Biochemist: The target is a lytic transglycosylase from Burkholderiales, possibly just one domain: MDVTSFIALAAVCAPLVHASTARAIVSTESTFNPNAIGVVAGNLTRQPRNPQEALATARSLRDQKRNFSVGLAQINVSNLDRFGLSLEDGFDSCKNLQAMQAVLTECFDRAGPVDGSQGALRRALSCYYSGNFTTGFRHGYVDRVVSDARKTARAPP

The starting nanobody, numbered sequentially like the target, is: DVQLVESGGGSVQAGGSLRLSCAASGRTSSILIMAWFRQAPGKEREFVVAINWSNGITSYADSVKGRFTISVDNAKDTVYLQMNSLKPEDTAVYYCAALVLSRGGSDLKQYWGLGTQVTVSS

In silico complex, binder last:
Amino acid sequence: MDVTSFIALAAVCAPLVHASTARAIVSTESTFNPNAIGVVAGNLTRQPRNPQEALATARSLRDQKRNFSVGLAQINVSNLDRFGLSLEDGFDSCKNLQAMQAVLTECFDRAGPVDGSQGALRRALSCYYSGNFTTGFRHGYVDRVVSDARKTARAPP
Amino acid sequence: DVQLVESGGGSVQAGGSLRLSCAASGRTSSILIMAWFRQAPGKEREFVVAINWSNGITSYADSVKGRFTISVDNAKDTVYLQMNSLKPEDTAVYYCAALVLSRGGSDLKQYWGLGTQVTVSS
Repeated sequence: MDVTSFIALAAVCAPLVHASTARAIVSTESTFNPNAIGVVAGNLTRQPRNPQEALATARSLRDQKRNFSVGLAQINVSNLDRFGLSLEDGFDSCKNLQAMQAVLTECFDRAGPVDGSQGALRRALSCYYSGNFTTGFRHGYVDRVVSDARKTARAPP
Repeated sequence: DVQLVESGGGSVQAGGSLRLSCAASGRTSSILIMAWFRQAPGKEREFVVAINWSNGITSYADSVKGRFTISVDNAKDTVYLQMNSLKPEDTAVYYCAALVLSRGGSDLKQYWGLGTQVTVSS
């Protein structure tokens, strides 16, 4: 998915997430690949090449009771289940971004008040990555997302 | 295929107002998102505003919030951009874009108008 299209899509499908943050998460999670599948504690031999292959692969992983994430923002299957979303919905680019916003918003709420807006964002990104406020820092996920967001941020007008 | 025709561009003094129109034709029922982008000379194309065609949710770039308003006439498949309190920094070519998701929602096609010039003098 090209970045110009992503910017407009995220603006209306995830309007509560700052544009640079949404872009950095999706760049880090899938490199803008709407068919991406990430398996926890494992690897696919290759990524799916089309939506039909992606859905078939995801259904096989679910039948094996694997822990995996799907689509642009790498929405974990446990979050799909919590939100009443199907695997097919997880590969829908707009619904995937809506779920990203929902998870990130919950993570901001759980992060609570902290010094500075960047502190809250960093804690929320760790929560988005792992469900806790520590693993995303230890694994370097928070630093990767923040670094990418700063690279794409424009100087103030 | 979707075709887009912008109109309403022109020259105004700072503090003035303009209203841009973008008329969509062709497979307009397939449109998910309508958006405005702008490009000033020597700069990259910049997001201005988008609207979700089906649910009306809008999102504005910070630089235009409170000054610009997007609206839709569904009967005419037309979007409007009301631009108030214009600044010299708003000078650019304004492009209308339509985004269409393919079957399954994983592939996004873009359609662009030719653009309309907006010039704001100080």

Where does it sit?

Structural biologist: Mainly on the target's N-terminal helix. Binder framework residues F37, F47 and W112 cover target T4, I7, A8 and A11, CDR1 and CDR2 meet V12, and CDR3 reaches P34 and S93. Every structure and outcome here is computed, not measured.

Biochemist: The first round is S106->R in CDR3. Stronger binder, weaker, or no change?

Structural biologist: Far weaker, as predicted. Serine rests against target P34, whereas arginine yields no reliable pose. The long, charged side chain may not fit, so the start remains our baseline.

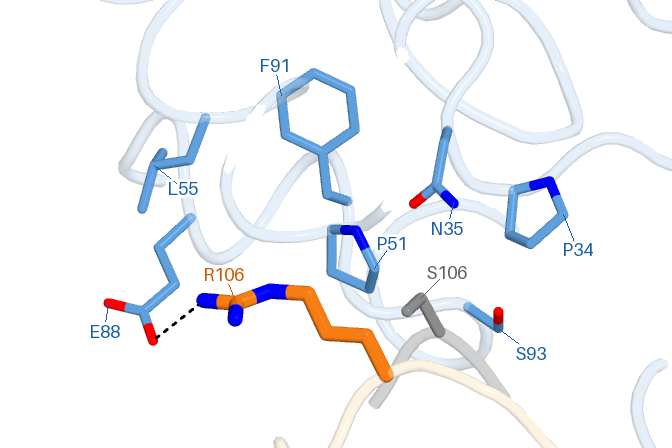
S106->R near target P34, N35 and S93, with the old side chain gray, the new one orange and target residues blue. The close-ups each come from a single predicted structure, whose polar contacts are dashed; some don't hold up in repeat predictions, and the text doesn't count them.

Biochemist: What happens with A50->Y and S59->F in CDR2?

Structural biologist: Predicted binding drops sharply, and the pose becomes uncertain. A50 only grazes the target helix, and S59 hydrogen-bonds to the backbone of target A11. Phenylalanine cannot make that bond, and either ring might crowd the helix, but their effects are inseparable here.

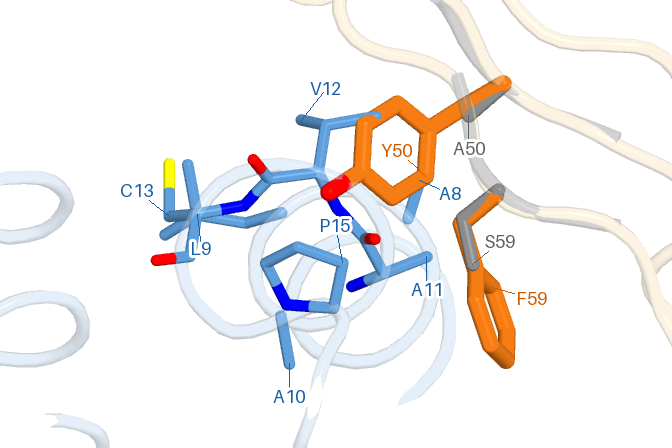
A50->Y and S59->F, laid onto the earlier pose, near target A8, A11 and V12.

Biochemist: Is I57->W, also in CDR2, worse or better than the baseline?

Structural biologist: Far worse in the prediction. Isoleucine lies against target P15, while tryptophan leaves no dependable placement, perhaps because it is too bulky.

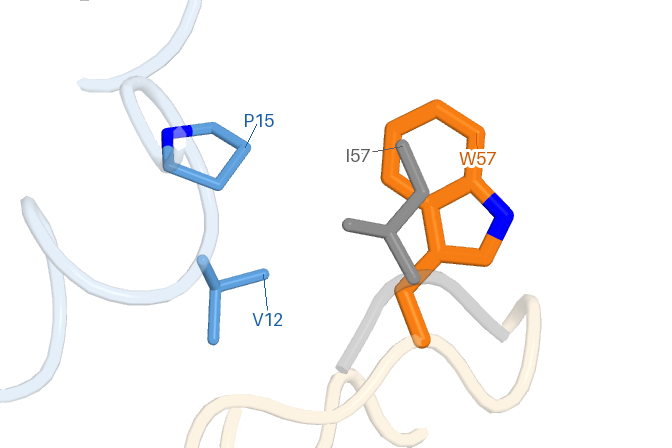
I57->W near target V12 and P15.

Biochemist: Does I33->V in CDR1 change how sticky the binder is?

Structural biologist: It is predicted to become stickier. Valine keeps target A8 and V12 but gives up L9, which binder L99 picks up. One carbon fewer may let the helix settle better. This becomes the baseline.

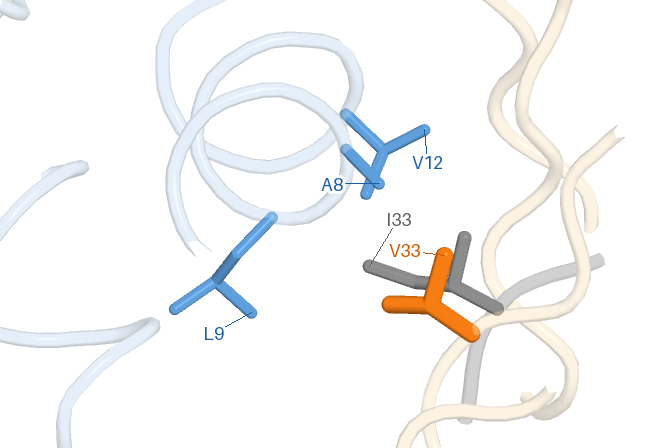
I33->V near target A8, L9 and V12.

Biochemist: Rate G104->Y in CDR3 for affinity: positive, negative or null?

Structural biologist: Positive, by prediction, and we keep it. Neither residue holds a steady target contact at this stage, so contacts don't explain the gain. Replacing glycine might stiffen the loop.

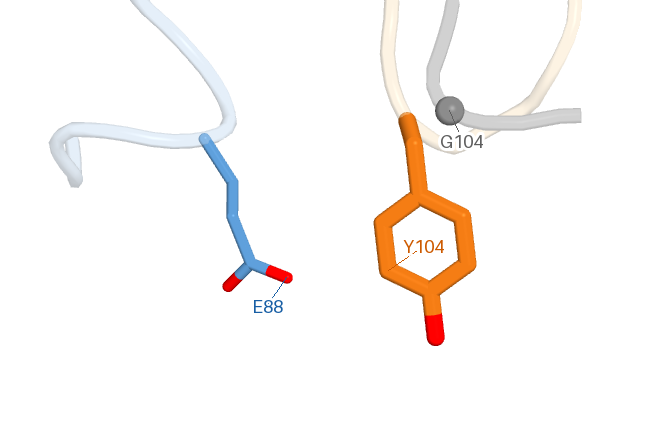
G104->Y with target E88.

Biochemist: How would you sort L99->V with L108->A, both in CDR3?

Structural biologist: No real predicted change, so the baseline stays. Valine loosens L99's hold on target S5, A8 and L9, while alanine still touches target M1. Binder V33 takes up L9 and other contacts shuffle, possibly compensating.

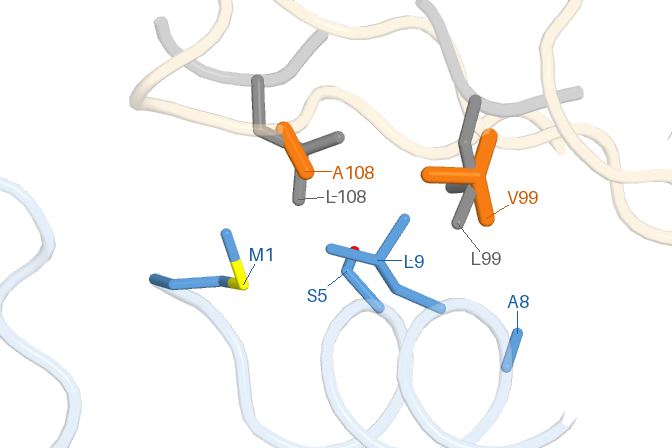
L99->V and L108->A near target M1, S5, A8 and L9.

Biochemist: What does A35->V in CDR1 do to binding?

Structural biologist: It weakens in the model. Alanine just brushes target A8. Valine presses against it, but binder V33 loses its own contact there, suggesting that the extra bulk displaces a neighbour.

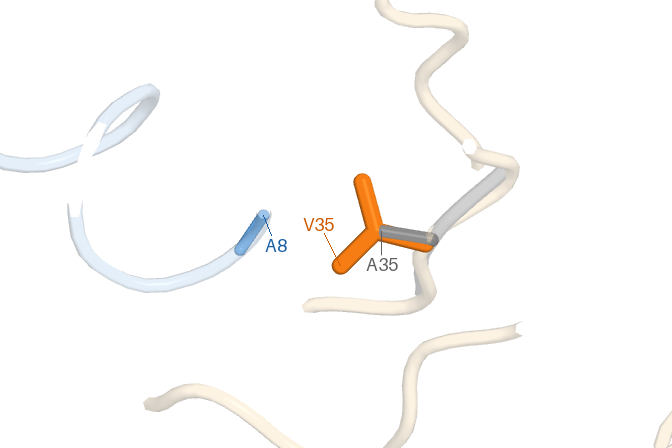
A35->V beside target A8.

Biochemist: How does S106->I compare with the baseline?

Structural biologist: It is predicted to bind far worse, with no trustworthy pose. The serine now hydrogen-bonds to target N35 as well as touching P34. Isoleucine is larger and lacks the hydroxyl, and either could matter.

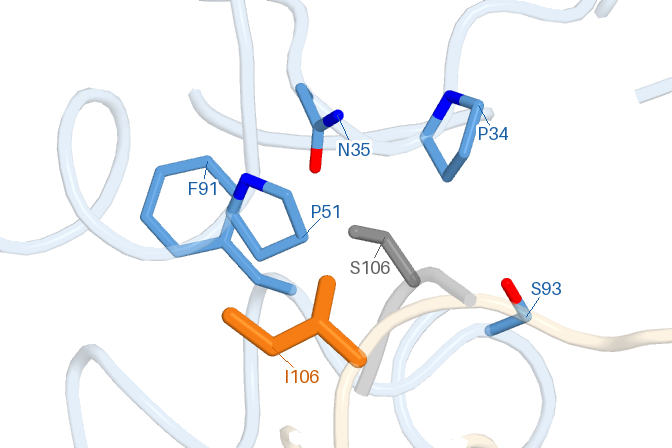
S106->I near target P34, N35 and F91.

Biochemist: Does N52->R in CDR2, with Q110->D in CDR3, make it more or less sticky?

Structural biologist: Much less sticky, computationally. Arginine still meets target V12, but aspartate loses glutamine's hydrogen bonds to target D2 and S5. Its negative charge may be unwelcome near D2, though arginine could equally be responsible.

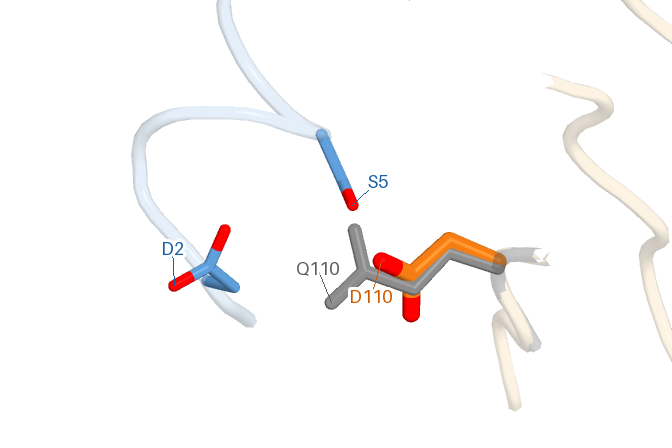
Q110->D near target D2 and S5.

Biochemist: How do you rate S102->G in CDR3?

Structural biologist: Positive for predicted affinity, making a new baseline. Neither residue steadily touches the target, so the effect may come through loop shape. Binder I57 gains target V12 and G105 gains a hydrogen bond to target S93, though a few other contacts fade.

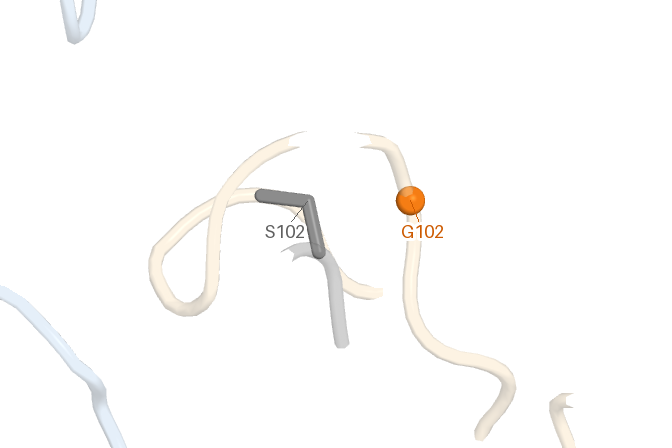
S102->G, with no target residue close enough to draw.

Biochemist: Which bin for L101->K with Q110->A, both in CDR3?

Structural biologist: Stronger binder, as modelled, and both carry forward. Leucine had no lasting contact, whereas lysine forms a salt bridge with target D92. Alanine gives up the hydrogen bond to target S5. The bridge plausibly outweighs that loss, but neither edit appears alone.

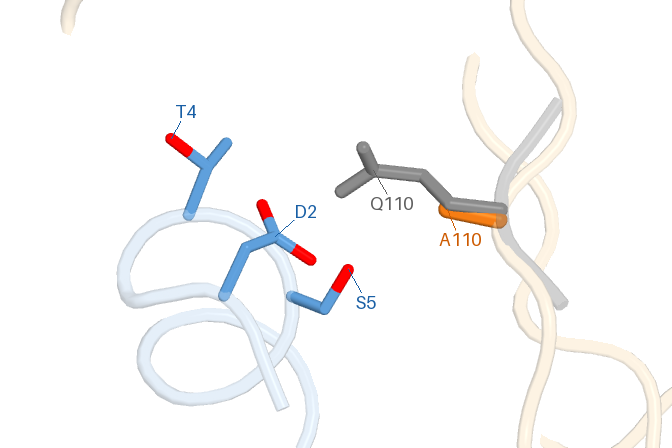
Q110->A near target D2, T4 and S5.

Biochemist: What happens if we go with N52->S?

Structural biologist: Predicted binding is roughly unchanged, and N52 stays. Both side chains rest on target V12, so the amide seems dispensable.

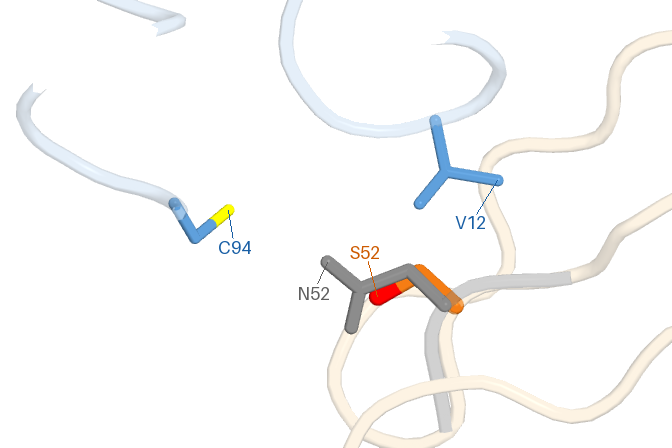
N52->S near target V12 and C94.

Biochemist: Is A35->S worse or better than the baseline?

Structural biologist: They're comparable in the prediction, so alanine stays. Serine skims target A8 just as alanine does, which fits a position that wants something small.

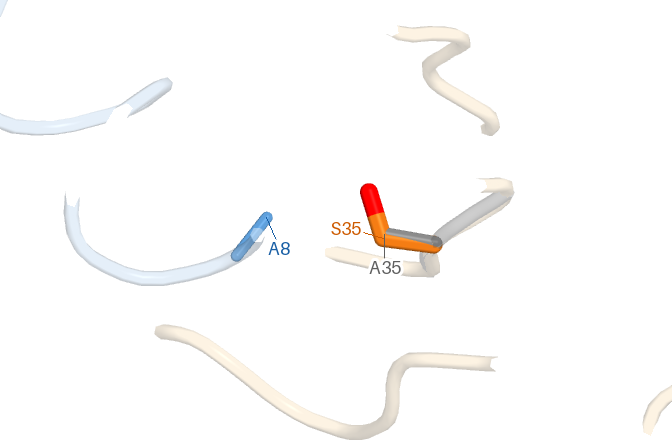
A35->S beside target A8.

Biochemist: And stickiness with A35->L plus G105->L in CDR3?

Structural biologist: It is predicted to fall steeply. Binder L35 contacts target A8 and V33 loses it, echoing the valine round. L105 trades glycine's backbone hydrogen bond with target S93 for contact with acidic E88 and D92, poor partners for leucine. Either edit could do the damage.

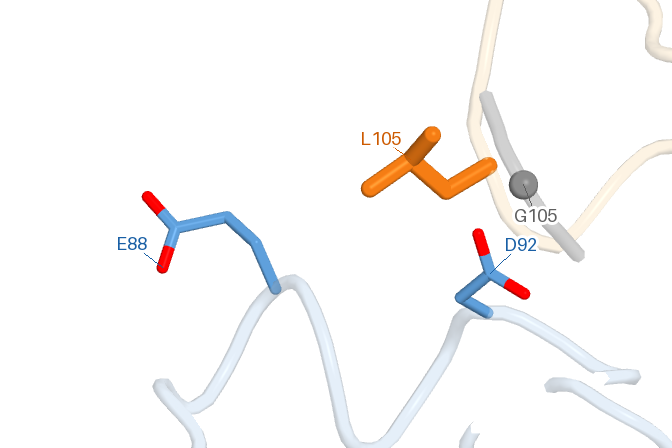
G105->L near target E88 and D92.

Biochemist: Rate L32->E in CDR1.

Structural biologist: Null, most likely, for predicted affinity, so we keep leucine. It only grazes target L9 and C94. Glutamate lands near the like charge of target D92, yet apparently costs little.

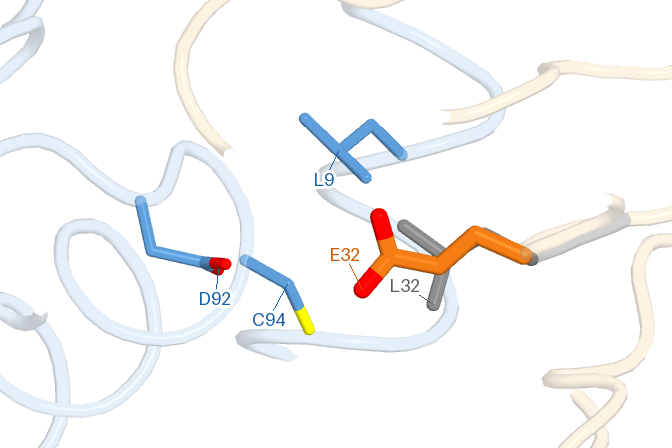
L32->E near target L9, D92 and C94.

Biochemist: Where would you sort S106->H?

Structural biologist: Among the weaker binders, by prediction. Histidine leaves target P34 and N35 to touch F91 and hydrogen-bond with E88 and D92. Meanwhile binder G105 loses its backbone bond to target S93, and Y104 loses the contact it now has with target P51. The new bonds seem not to repay that disruption.

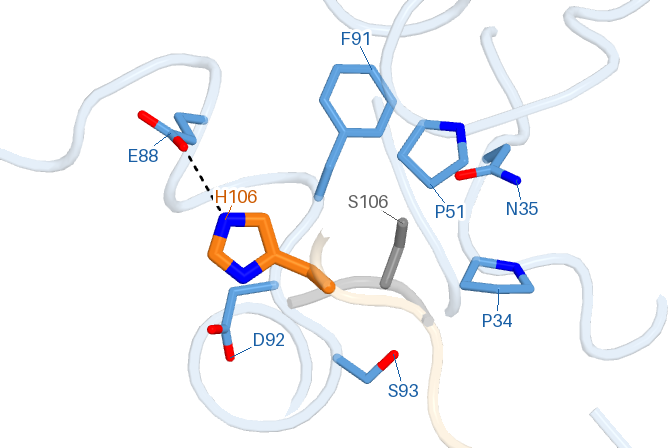
S106->H near target P34, N35, E88, F91 and D92.

Biochemist: What happens with L99->V and S106->L together?

Structural biologist: Modelled binding gets far weaker. Valine slackens the contact with target S5 and L9, and L106 moves from target P34 and N35 to P51 and F91. The K101 salt bridge, Y104's contact and G105's backbone bond all vanish. Earlier rounds make S106->L the likelier cause, without isolating it.

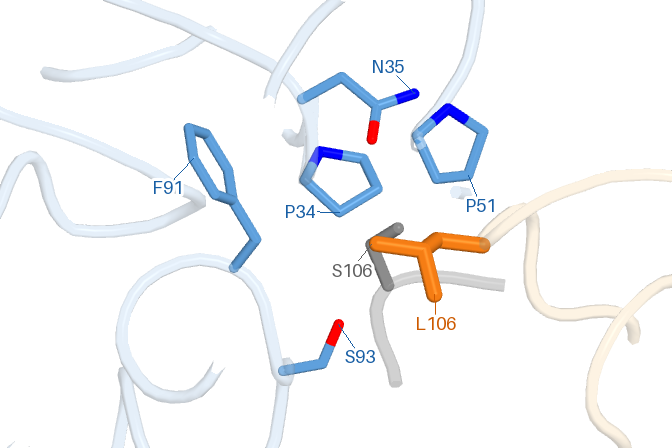
S106->L near target P34, N35, P51 and F91.

Biochemist: How does S106->K fare against the baseline?

Structural biologist: Worse, in the prediction. Lysine reaches target E88, F91 and D92 in place of P34 and N35, and binder Y104 and G105 again lose their partners. Even beside acidic residues, a larger side chain seems to unseat the loop.

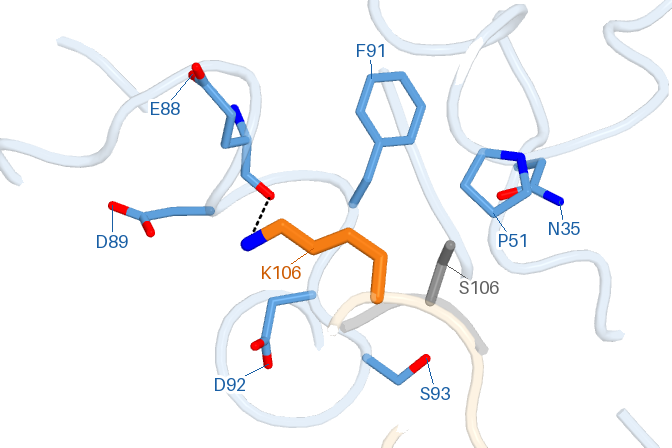
S106->K near target N35, E88, F91 and D92.

Biochemist: So which design comes out best?

Structural biologist: The one carrying I33->V, L101->K, S102->G, G104->Y and Q110->A. It is predicted to bind far better than the start, with a confidently modelled interface in which Y104 lies against target P51, Q52 and L55.

Its sequence is: DVQLVESGGGSVQAGGSLRLSCAASGRTSSILVMAWFRQAPGKEREFVVAINWSNGITSYADSVKGRFTISVDNAKDTVYLQMNSLKPEDTAVYYCAALVKGRYGSDLKAYWGLGTQVTVSS

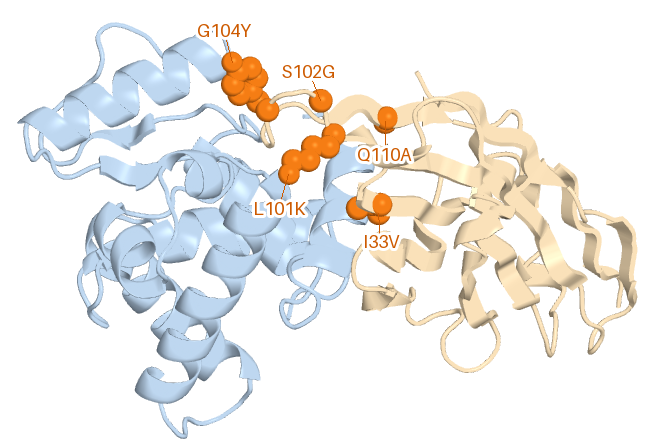
The final complex, target pale blue and binder pale orange, with side chains that differ from the start as orange spheres.

Biochemist: What does this target want from a binder?

Structural biologist: The predictions favor a close-fitting, largely hydrophobic surface for its N-terminal helix. Binder V33, F37, F47, I57, L99, L108 and W112 supply that, with S59 hydrogen-bonding to the backbone of target A11. Position 35 does best small, as alanine or serine.

In CDR3, they favor lysine at 101 facing target D92, glycine at 102, tyrosine at 104, glycine at 105 bonding to target S93, and above all serine at 106 beside target P34 and N35. Positions 32 and 52 tolerate some change, and 110 can do without its hydrogen bonds.

They argue against larger residues at 35 and 106, and tryptophan at 57. Aromatics at 50 and 59, arginine at 52, leucine at 105 and aspartate at 110 are suspect too, though each appears only in a pair.